# Tracing nanobody mutations on an OmpA-like domain

The starting design is a 118-residue nanobody that sits against a helix and neighbouring loops of its target, an OmpA-like domain-containing protein from the Bacteroidota/Chlorobiota group. All structures and binding effects here are computational predictions, with no experimental measurements behind them.

Target sequence: MRFIKNVRIAKGGVKYYDRVMQDGKIIANGIRFDVGKTTLKPESMGPINKIYKLMNKKPDLKFSVEGHTDSDGNDAANQTLSEGRAKVVMDKLVEMGISKDRLNSKGWGESKPIAGNDTPEGKANNRRVEFVLVK

Starting nanobody: QVQLVESGGGLVQAGGSLRLSCAASGSLSSIDLFGWYRQAPGKERELVAAILIGDGYPYYADSVKGRFTISRDNAKNTVYLQMNSLKPEDTAVYYCAAIRLRSKYGYWGQGTQVTVSS

Co-folded model of the target and the binder:
């Protein structure tokens, strides 16, 4: 069996490049923010460093950094937070040396769930940052 | 309890500018975001701009991006909307809102009329 699947290549983890080629995006686990703020928690630098290394290794890659929330709370607040959080992640990569032309940012608030919003686990999955391949 | 009072509306020629103010008073410690909404006759109210109180991050609707600027004077608890390059389609009643992150509902001002003549 030669078809690549997440289950089949779990022996060393799936590299971010394979995620991009398979899914058109990376959901970077562990990017965290203070409640109600756009400030990155320090543990966020692990996933951000992985994106940074990927983009240096593959200079053709361009990403839209996309922020998402769960459905709790006010939709205007969620939209504003998600947009600001996406921008902070993008700005960190630019500060680290990635060209601005290779990145943009976008917030979606609560509008694009990937799990149900009726459980704590589903909400946690929806509170995420995605790196979506451009072109 | 939060009270919001908008001012600065009026009649202006297309291409002109106006600055709206929203004075906030009352129990503000639970407020996380101020927003400006607008409602034109026969249309639903729409979010125009918002600002996070904690770090000052602004949001703009696509229809006003590059023309409108939201800002806040923390000392005065006042939120401003600078509206430049105004168009007739910007004609609406503009409402200030104070919003808690964890509430579906916000506090609203009475609104101020902005009319942009062609």
């Amino acid at each position: 069996m030669r078809f690549i699947k997440n289950v089949r290549i779990a022996k060393g983890g799936v590299k971010y490049y394979d995620r991009v080629m398979q899914d058109g995006k990376i959901i970077a686990n562990g990017i965290r923010f203070d409640v109600g703020k756009t400030t990155l928690k320090p543990e966020s630098m692990g996933p951000i460093n992985k994106i940074y290394k990927l983009m240096n290794k593959k200079p053709d890659l361009k990403f839209s950094v996309e922020g998402h929330t769960d459905s709790d709370g006010n939709d205007a607040a969620n939209q504003t937070l998600s947009e600001g959080r996406a921008k902070v992640v993008m700005d960190k990569l630019v500060e680290m040396g990635i060209s601005k032309d290779r990145l943009n940012s976008k917030g979606w608030g609560e509008s694009k769930p990937i799990a149900g919003n009726d459980t704590p686990e589903g909400k946690a999955n929806n509170r995420r940052v995605e790196f979506v391949l451009v072109k | 309890q939060v009270q919001l009072v908008e001012s600065g509306g009026g009649l202006v020629q297309a291409g002109g500018s106006l600055r709206l103010s929203c004075a906030a008073s009352g129990s503000l410690s639970s407020i996380d975001l101020f927003g400006w909404y607008r409602q034109a006759p026969g249309k639903e109210r729409e979010l125009v701009a918002a600002i996070l109180i904690g770090d000052g991050y602004p949001y703009y609707a696509d229809s006003v991006k590059g023309r409108f600027t939201i800002s806040r004077d923390n000392a005065k608890n006042t939120v401003y909307l600078q509206m430049n390059s105004l168009k007739p389609e910007d004609t609406a009643v503009y409402y200030c809102a104070a919003i808690r992150l964890r509430s579906k509902y916000g506090y609203w001002g009475q609104g101020t009329q902005v009319t942009v003549s062609s």

Residues are numbered sequentially along each chain, not by an antibody scheme.

Along the target helix, the binder's Leu33 in CDR1 rests on Ala77 and Thr80, and its framework Leu47 on Ala76. CDR2 lays Leu52, Tyr57 and Tyr59 over the stretch from Gln79 to Lys87, while framework Lys65 pairs with target Glu83. Off the helix, binder Asp55 hydrogen-bonds to target Thr38, and CDR3 follows the target loop from Ser71 to Asn74. Every mutation is made in the nanobody, and each mutant is compared with the running best, initially the starting design.

## 1. K104T

With K104T in CDR3, the nanobody is predicted to bind worse. Its Lys104 hydrogen-bonds to the backbone of target Ser71 and Gly73, lies against Gly73 and forms a salt bridge with Glu110. The mutant cannot be placed reliably, but a short, neutral threonine presumably lacks the reach and charge for that job.

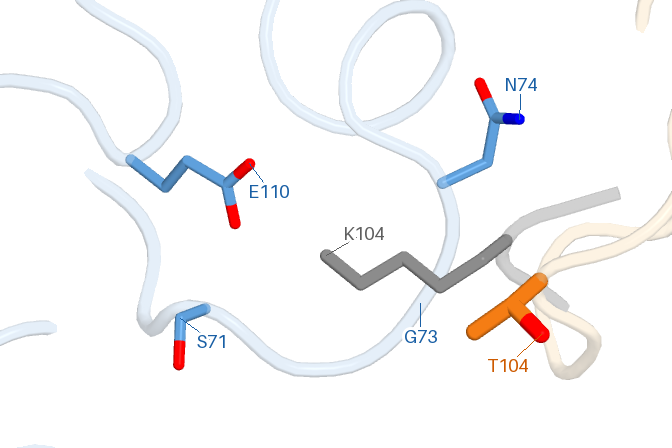
K104T near target Ser71, Gly73, Asn74 and Glu110, with the old side chain gray, the new one orange and target residues blue. Here and below, any dashes link polar atoms that lie close in one sampled model; only those that persist from model to model count as bonds in the text.

## 2. L33I

The CDR1 mutation L33I gives a far poorer predicted binder. Leucine rests on target Ala77 and Thr80, whereas the isoleucine mutant has no dependable docked arrangement. Isoleucine is equally large but branches closer to the backbone, a shape that may fit badly in these surroundings.

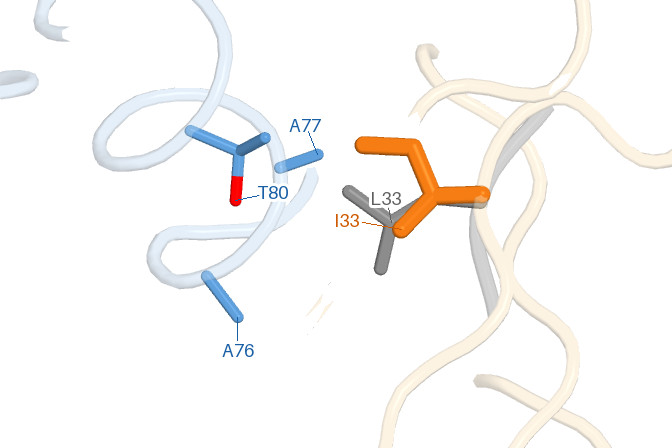
L33I beside target Ala76, Ala77 and Thr80.

## 3. L52V

L52V shortens a CDR2 side chain, and the modelled interaction gets much weaker. Binder Leu52 covers Thr80 and Leu81 on the target helix. How the mutant sits is uncertain, though valine probably cannot reach far enough to bury the same hydrophobic patch.

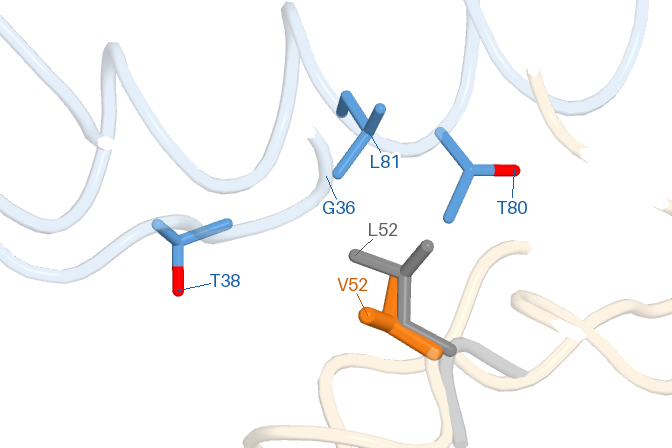
L52V with target Gly36, Thr38, Thr80 and Leu81.

## 4. S103R

S103R in CDR3 leaves predicted binding about the same. Arginine keeps serine's backbone-to-backbone hydrogen bond with target Asn74, a bond that needs no particular side chain. Next door, binder Lys104 loses its bond to Ser71 and its packing on Gly73, at no evident net cost. The starting design remains the running best.

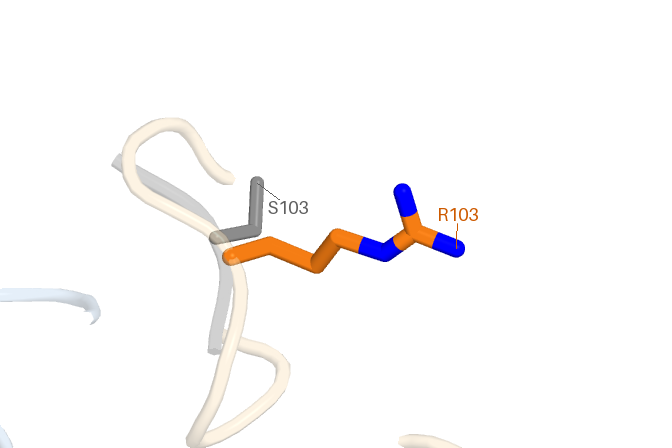
S103R, with no target residue near enough to be drawn.

## 5. Y59R

After Y59R in CDR2, the modelled interface deteriorates. Like tyrosine, arginine lies across target Gln79, Thr80 and Glu83, and it adds a salt bridge to Glu83. However, binder Leu47 loses contact with Ala76. A flat ring may cover this helix better, and a new charge pair may offer little when binder Lys65 already serves that glutamate.

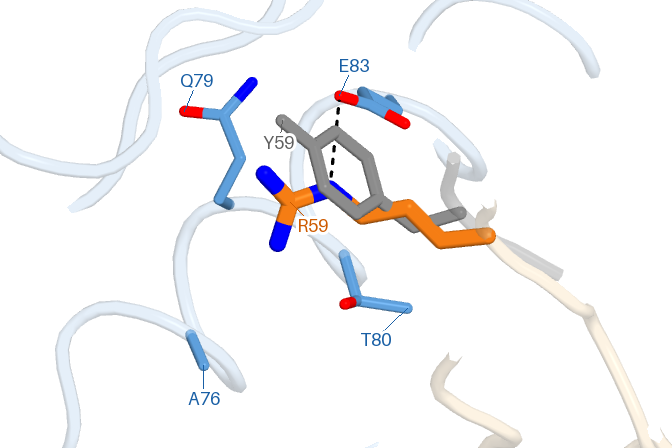
Y59R alongside target Ala76, Gln79, Thr80 and Glu83.

## 6. R100V

The R100V mutant is predicted to bind more weakly. Arginine and valine both merely graze target Asn74 from this CDR3 position, so the contacts do not explain the result.

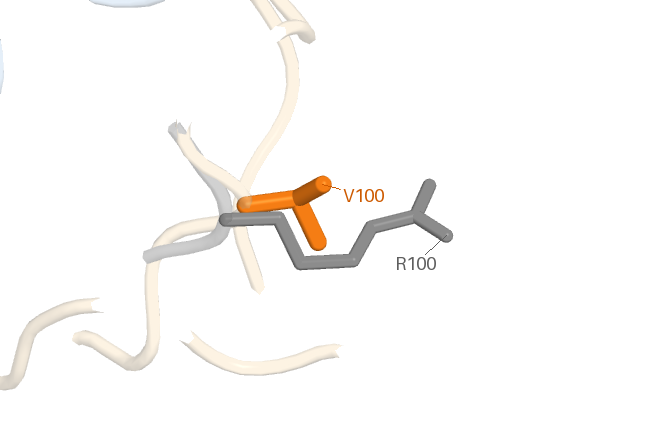
R100V, which has no target residue close enough to show.

## 7. D55T

D55T in CDR2 is predicted to bind far worse. Binder Asp55 sits against target Thr38 and hydrogen-bonds to both its side chain and its backbone. The mutant yields no trustworthy complex. Threonine's hydroxyl is probably a poor substitute for a carboxylate, whose oxygens can accept bonds from both groups together.

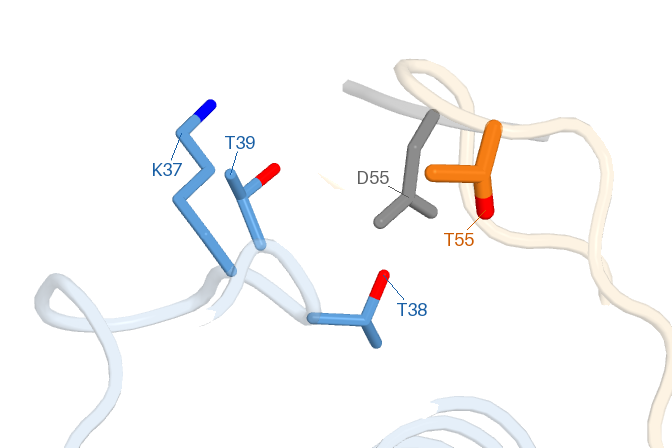
D55T next to target Lys37, Thr38 and Thr39.

## 8. S103E

With S103E, the modelled interaction is essentially unchanged. Serine's backbone bond to target Asn74 gives way to glancing contact with Gly73 and Asn74, and binder Lys104 no longer packs on Gly73. Since either charge is tolerated at position 103, its side chain seems to matter little. The mutation is not kept.

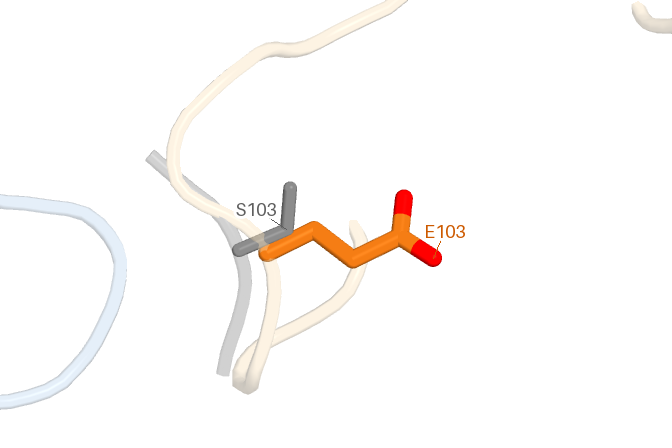
S103E, with no target residue in drawing range.

## 9. I99G

I99G removes a CDR3 side chain, and the nanobody is predicted to bind better. Isoleucine presses on target Asn74, which glycine only brushes. Meanwhile, the backbone-to-backbone bond with Asn74 passes from binder Leu101 to Arg100. Less bulk and more flexibility may let CDR3 settle more comfortably around the asparagine. This mutant becomes the running best.

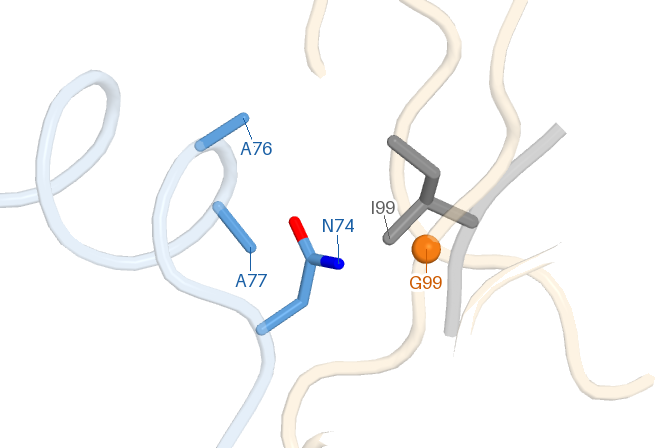
I99G near target Asn74, Ala76 and Ala77.

## 10. G99P

Under G99P, the modelled interface deteriorates sharply. Glycine has little contact with target Asn74 to lose, yet the proline mutant finds no convincing placement. Proline's ring restricts the backbone and removes its amide hydrogen, which may prevent the loop shape that glycine allows.

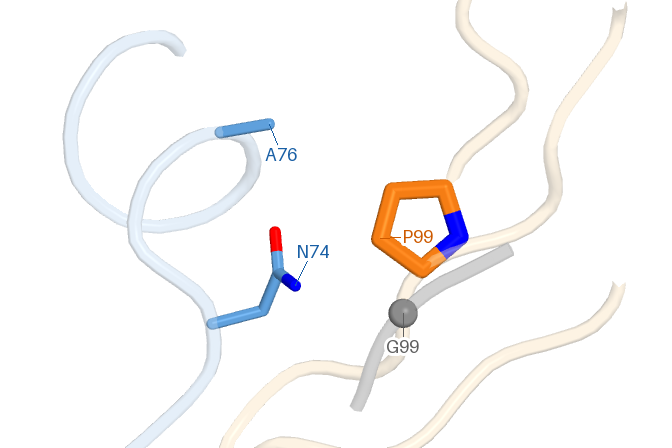
G99P with target Asn74 and Ala76.

## 11. R100Y

R100Y makes no appreciable difference to predicted binding. Tyrosine retains the backbone-to-backbone hydrogen bond that arginine makes with target Asn74. In the running best, this position appears to work through its main chain, and Arg100 stays.

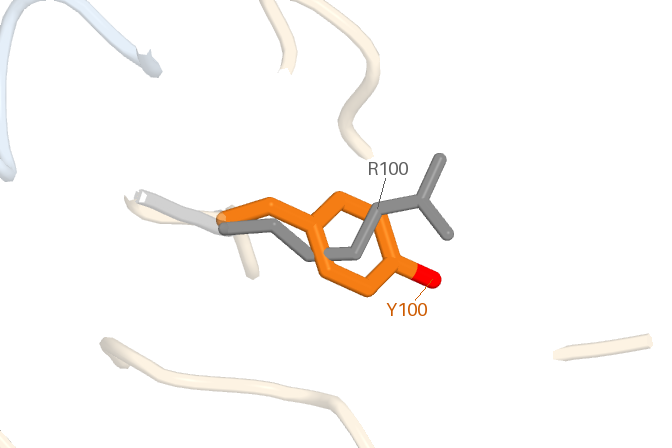
R100Y, where no target residue lies close enough to appear.

## 12. G106L

The CDR3 mutation G106L is predicted to make the nanobody bind more tightly. Glycine has no consistent target contact, but leucine leans on Asn74. The binder's framework Tyr37 also gains packing and a hydrogen bond with target Asp75, and Arg100 still bonds to Asn74 through its own backbone, though no longer to the target's main chain.

In exchange, binder Leu33 leaves Thr80 and Lys104 gives up a salt bridge with Asp75. Leucine plausibly fills empty space and helps seat the framework at the start of the helix. The running best now carries I99G and G106L.

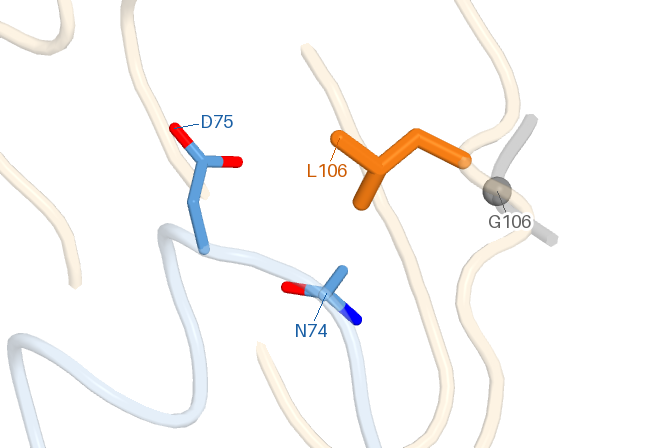
G106L beside target Asn74 and Asp75.

## 13. L106Y

L106Y produces a poorer predicted binder. Where leucine simply packs on target Asn74, tyrosine also covers Ala76 and hydrogen-bonds to Asn74, Asp75 and the Ala76 backbone. Binder Tyr57 picks up contact with Thr38, too.

However, binder Tyr37 loses its packing on Asp75 and Ala76, and Leu101 comes off Ala77. The larger ring may displace its neighbours, showing that a residue can gain contacts while the design loses ground.

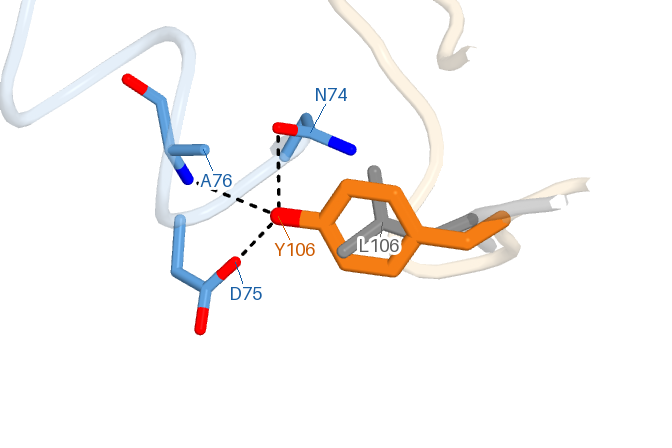
L106Y with target Asn74, Asp75 and Ala76.

## 14. G99Y

With G99Y, the modelled interaction gets far weaker. Tyrosine packs against target Asn74 and Ala76, where glycine only skims Asn74. Binder Leu33 shifts from Ala76 to Thr80, and Tyr37 loses both its hydrogen bond and its packing with Asp75. As isoleucine also suggested, bulk at position 99 seems to obstruct a better overall fit.

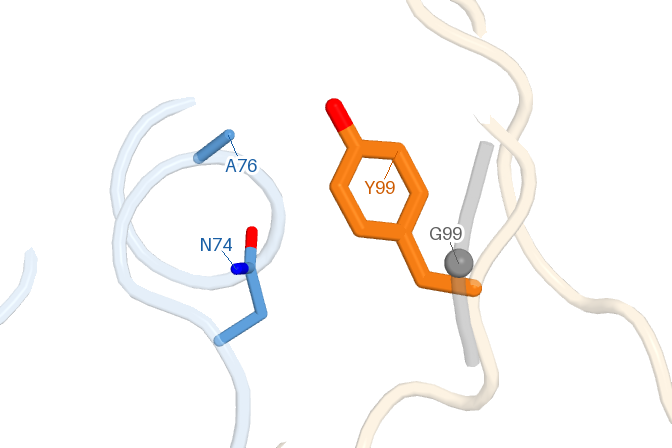
G99Y near target Asn74 and Ala76.

## 15. K104R

The K104R mutant is predicted to bind about as well as the running best. Arginine preserves lysine's hydrogen bonds to the target's Ser71 and Gly73 backbone and its salt bridge with Glu110, dropping only the packing on Gly73. Together with the threonine result, this points to a need for length and positive charge. Lys104 is retained.

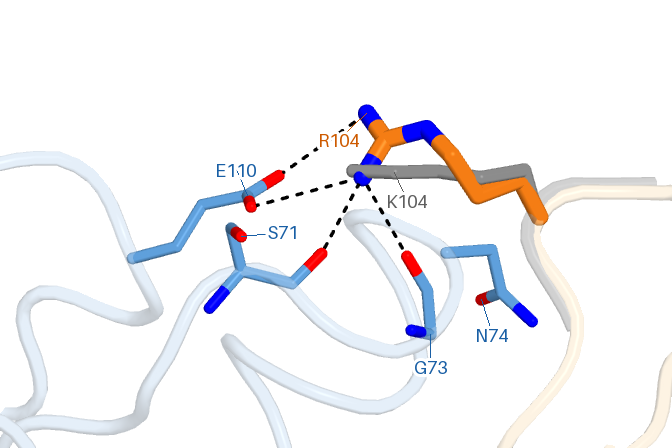
K104R among target Ser71, Gly73, Asn74 and Glu110.

## 16. L52W

L52W is predicted to bind worse. Tryptophan gives up leucine's hold on target Thr80 and Leu81 and touches Gly36 instead, while binder Leu101 also loses Leu81. With valine apparently too short and tryptophan too large, this patch seems to select for leucine's size and shape.

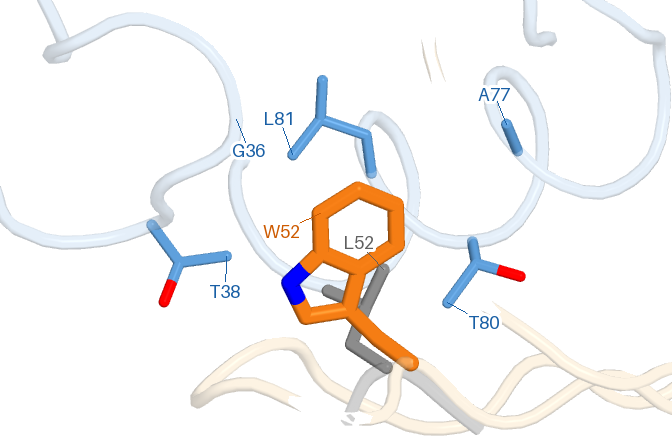
L52W with target Gly36, Thr38, Ala77, Thr80 and Leu81.

## 17. R100G

After R100G, the modelled interaction holds roughly steady, and the running best is unchanged. Glycine makes the same backbone hydrogen bond to target Asn74 as arginine, although binder Tyr37 stops packing on Asp75. The side chain therefore looks dispensable here. Valine's earlier penalty could reflect its branching near the backbone, or the different loop it was tried in.

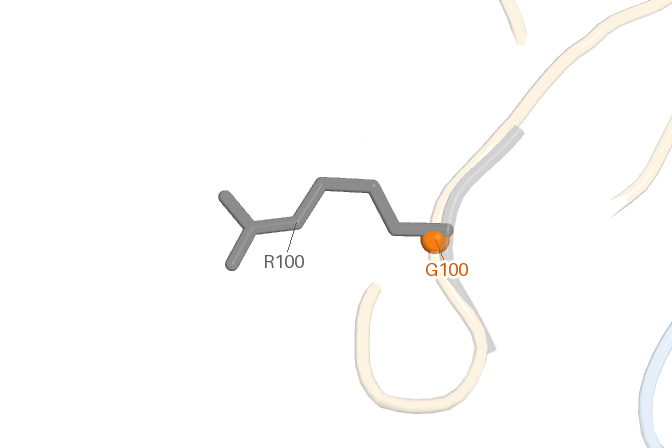
R100G, with no target residue close enough to display.

## 18. L33I

L33I is tried again, now alongside Gly99 and Leu106, and the modelled interface improves. Leucine at this stage lies on target Ala76 and Ala77. Isoleucine keeps both and adds Thr80, while binder Leu101 loses contact with Ala77.

The same mutation was strongly unfavorable in the starting design. The intervening CDR3 mutations may have made room for its shape, though their separate roles were not tested. This mutant becomes the running best.

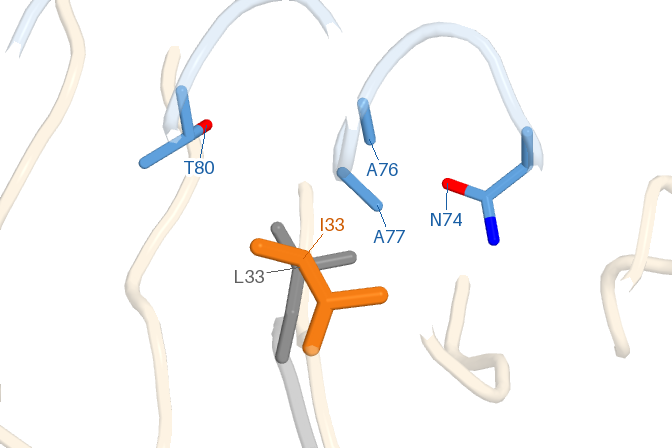
L33I beside target Asn74, Ala76, Ala77 and Thr80.

## The final design

The best design overall combines L33I, I99G and G106L. It is predicted to bind far better than the starting nanobody, and its interface is modelled with confidence.

Final nanobody: QVQLVESGGGLVQAGGSLRLSCAASGSLSSIDIFGWYRQAPGKERELVAAILIGDGYPYYADSVKGRFTISRDNAKNTVYLQMNSLKPEDTAVYYCAAGRLRSKYLYWGQGTQVTVSS

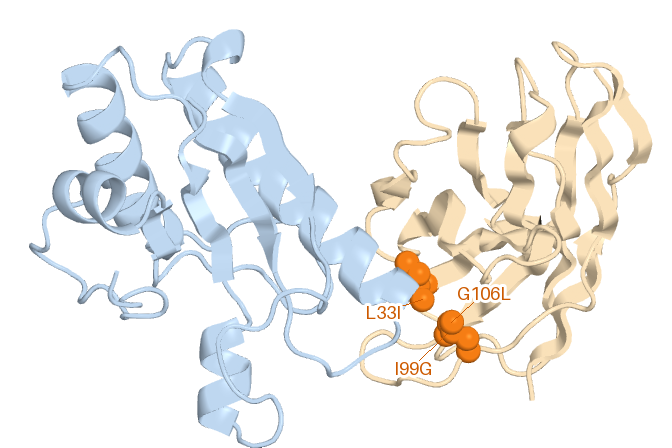
The whole final complex, with the target pale blue, the binder pale orange and side chains that differ from the start shown as orange spheres.

## What this target wants from a binder

Along the target helix, the predictions favor closely fitted hydrophobic side chains. Binder Leu52 suits Thr80 and Leu81, and Tyr59 suits Gln79, Thr80 and Glu83 better than arginine does. Ile33 covers Ala76, Ala77 and Thr80, but is favored only with the altered CDR3. Binder Tyr37, Leu47, Tyr57 and Leu101 extend the packing, though they were never mutated.

At the target's loops, the predictions favor specific polar partners: aspartate at binder position 55 for Thr38, and lysine or arginine at 104 for Glu110 and the Ser71 and Gly73 backbone. The final model also has untested salt bridges from binder Asp62, Lys65 and Arg102 to target Lys106, Glu83 and Asp72, respectively.

Around target Asn74, the favored arrangement is glycine at binder position 99, leucine at 106 and backbone hydrogen bonds from 100 and 103, both of which accept quite different side chains.

The predictions argue against bulk or proline at binder position 99, large aromatics at 52 or 106, threonine at 55 or 104, and valine at 52 or, at least in the starting loop, at 100. Above all, they favor side chains that fit alongside their neighbours over those that gain contacts by displacing them.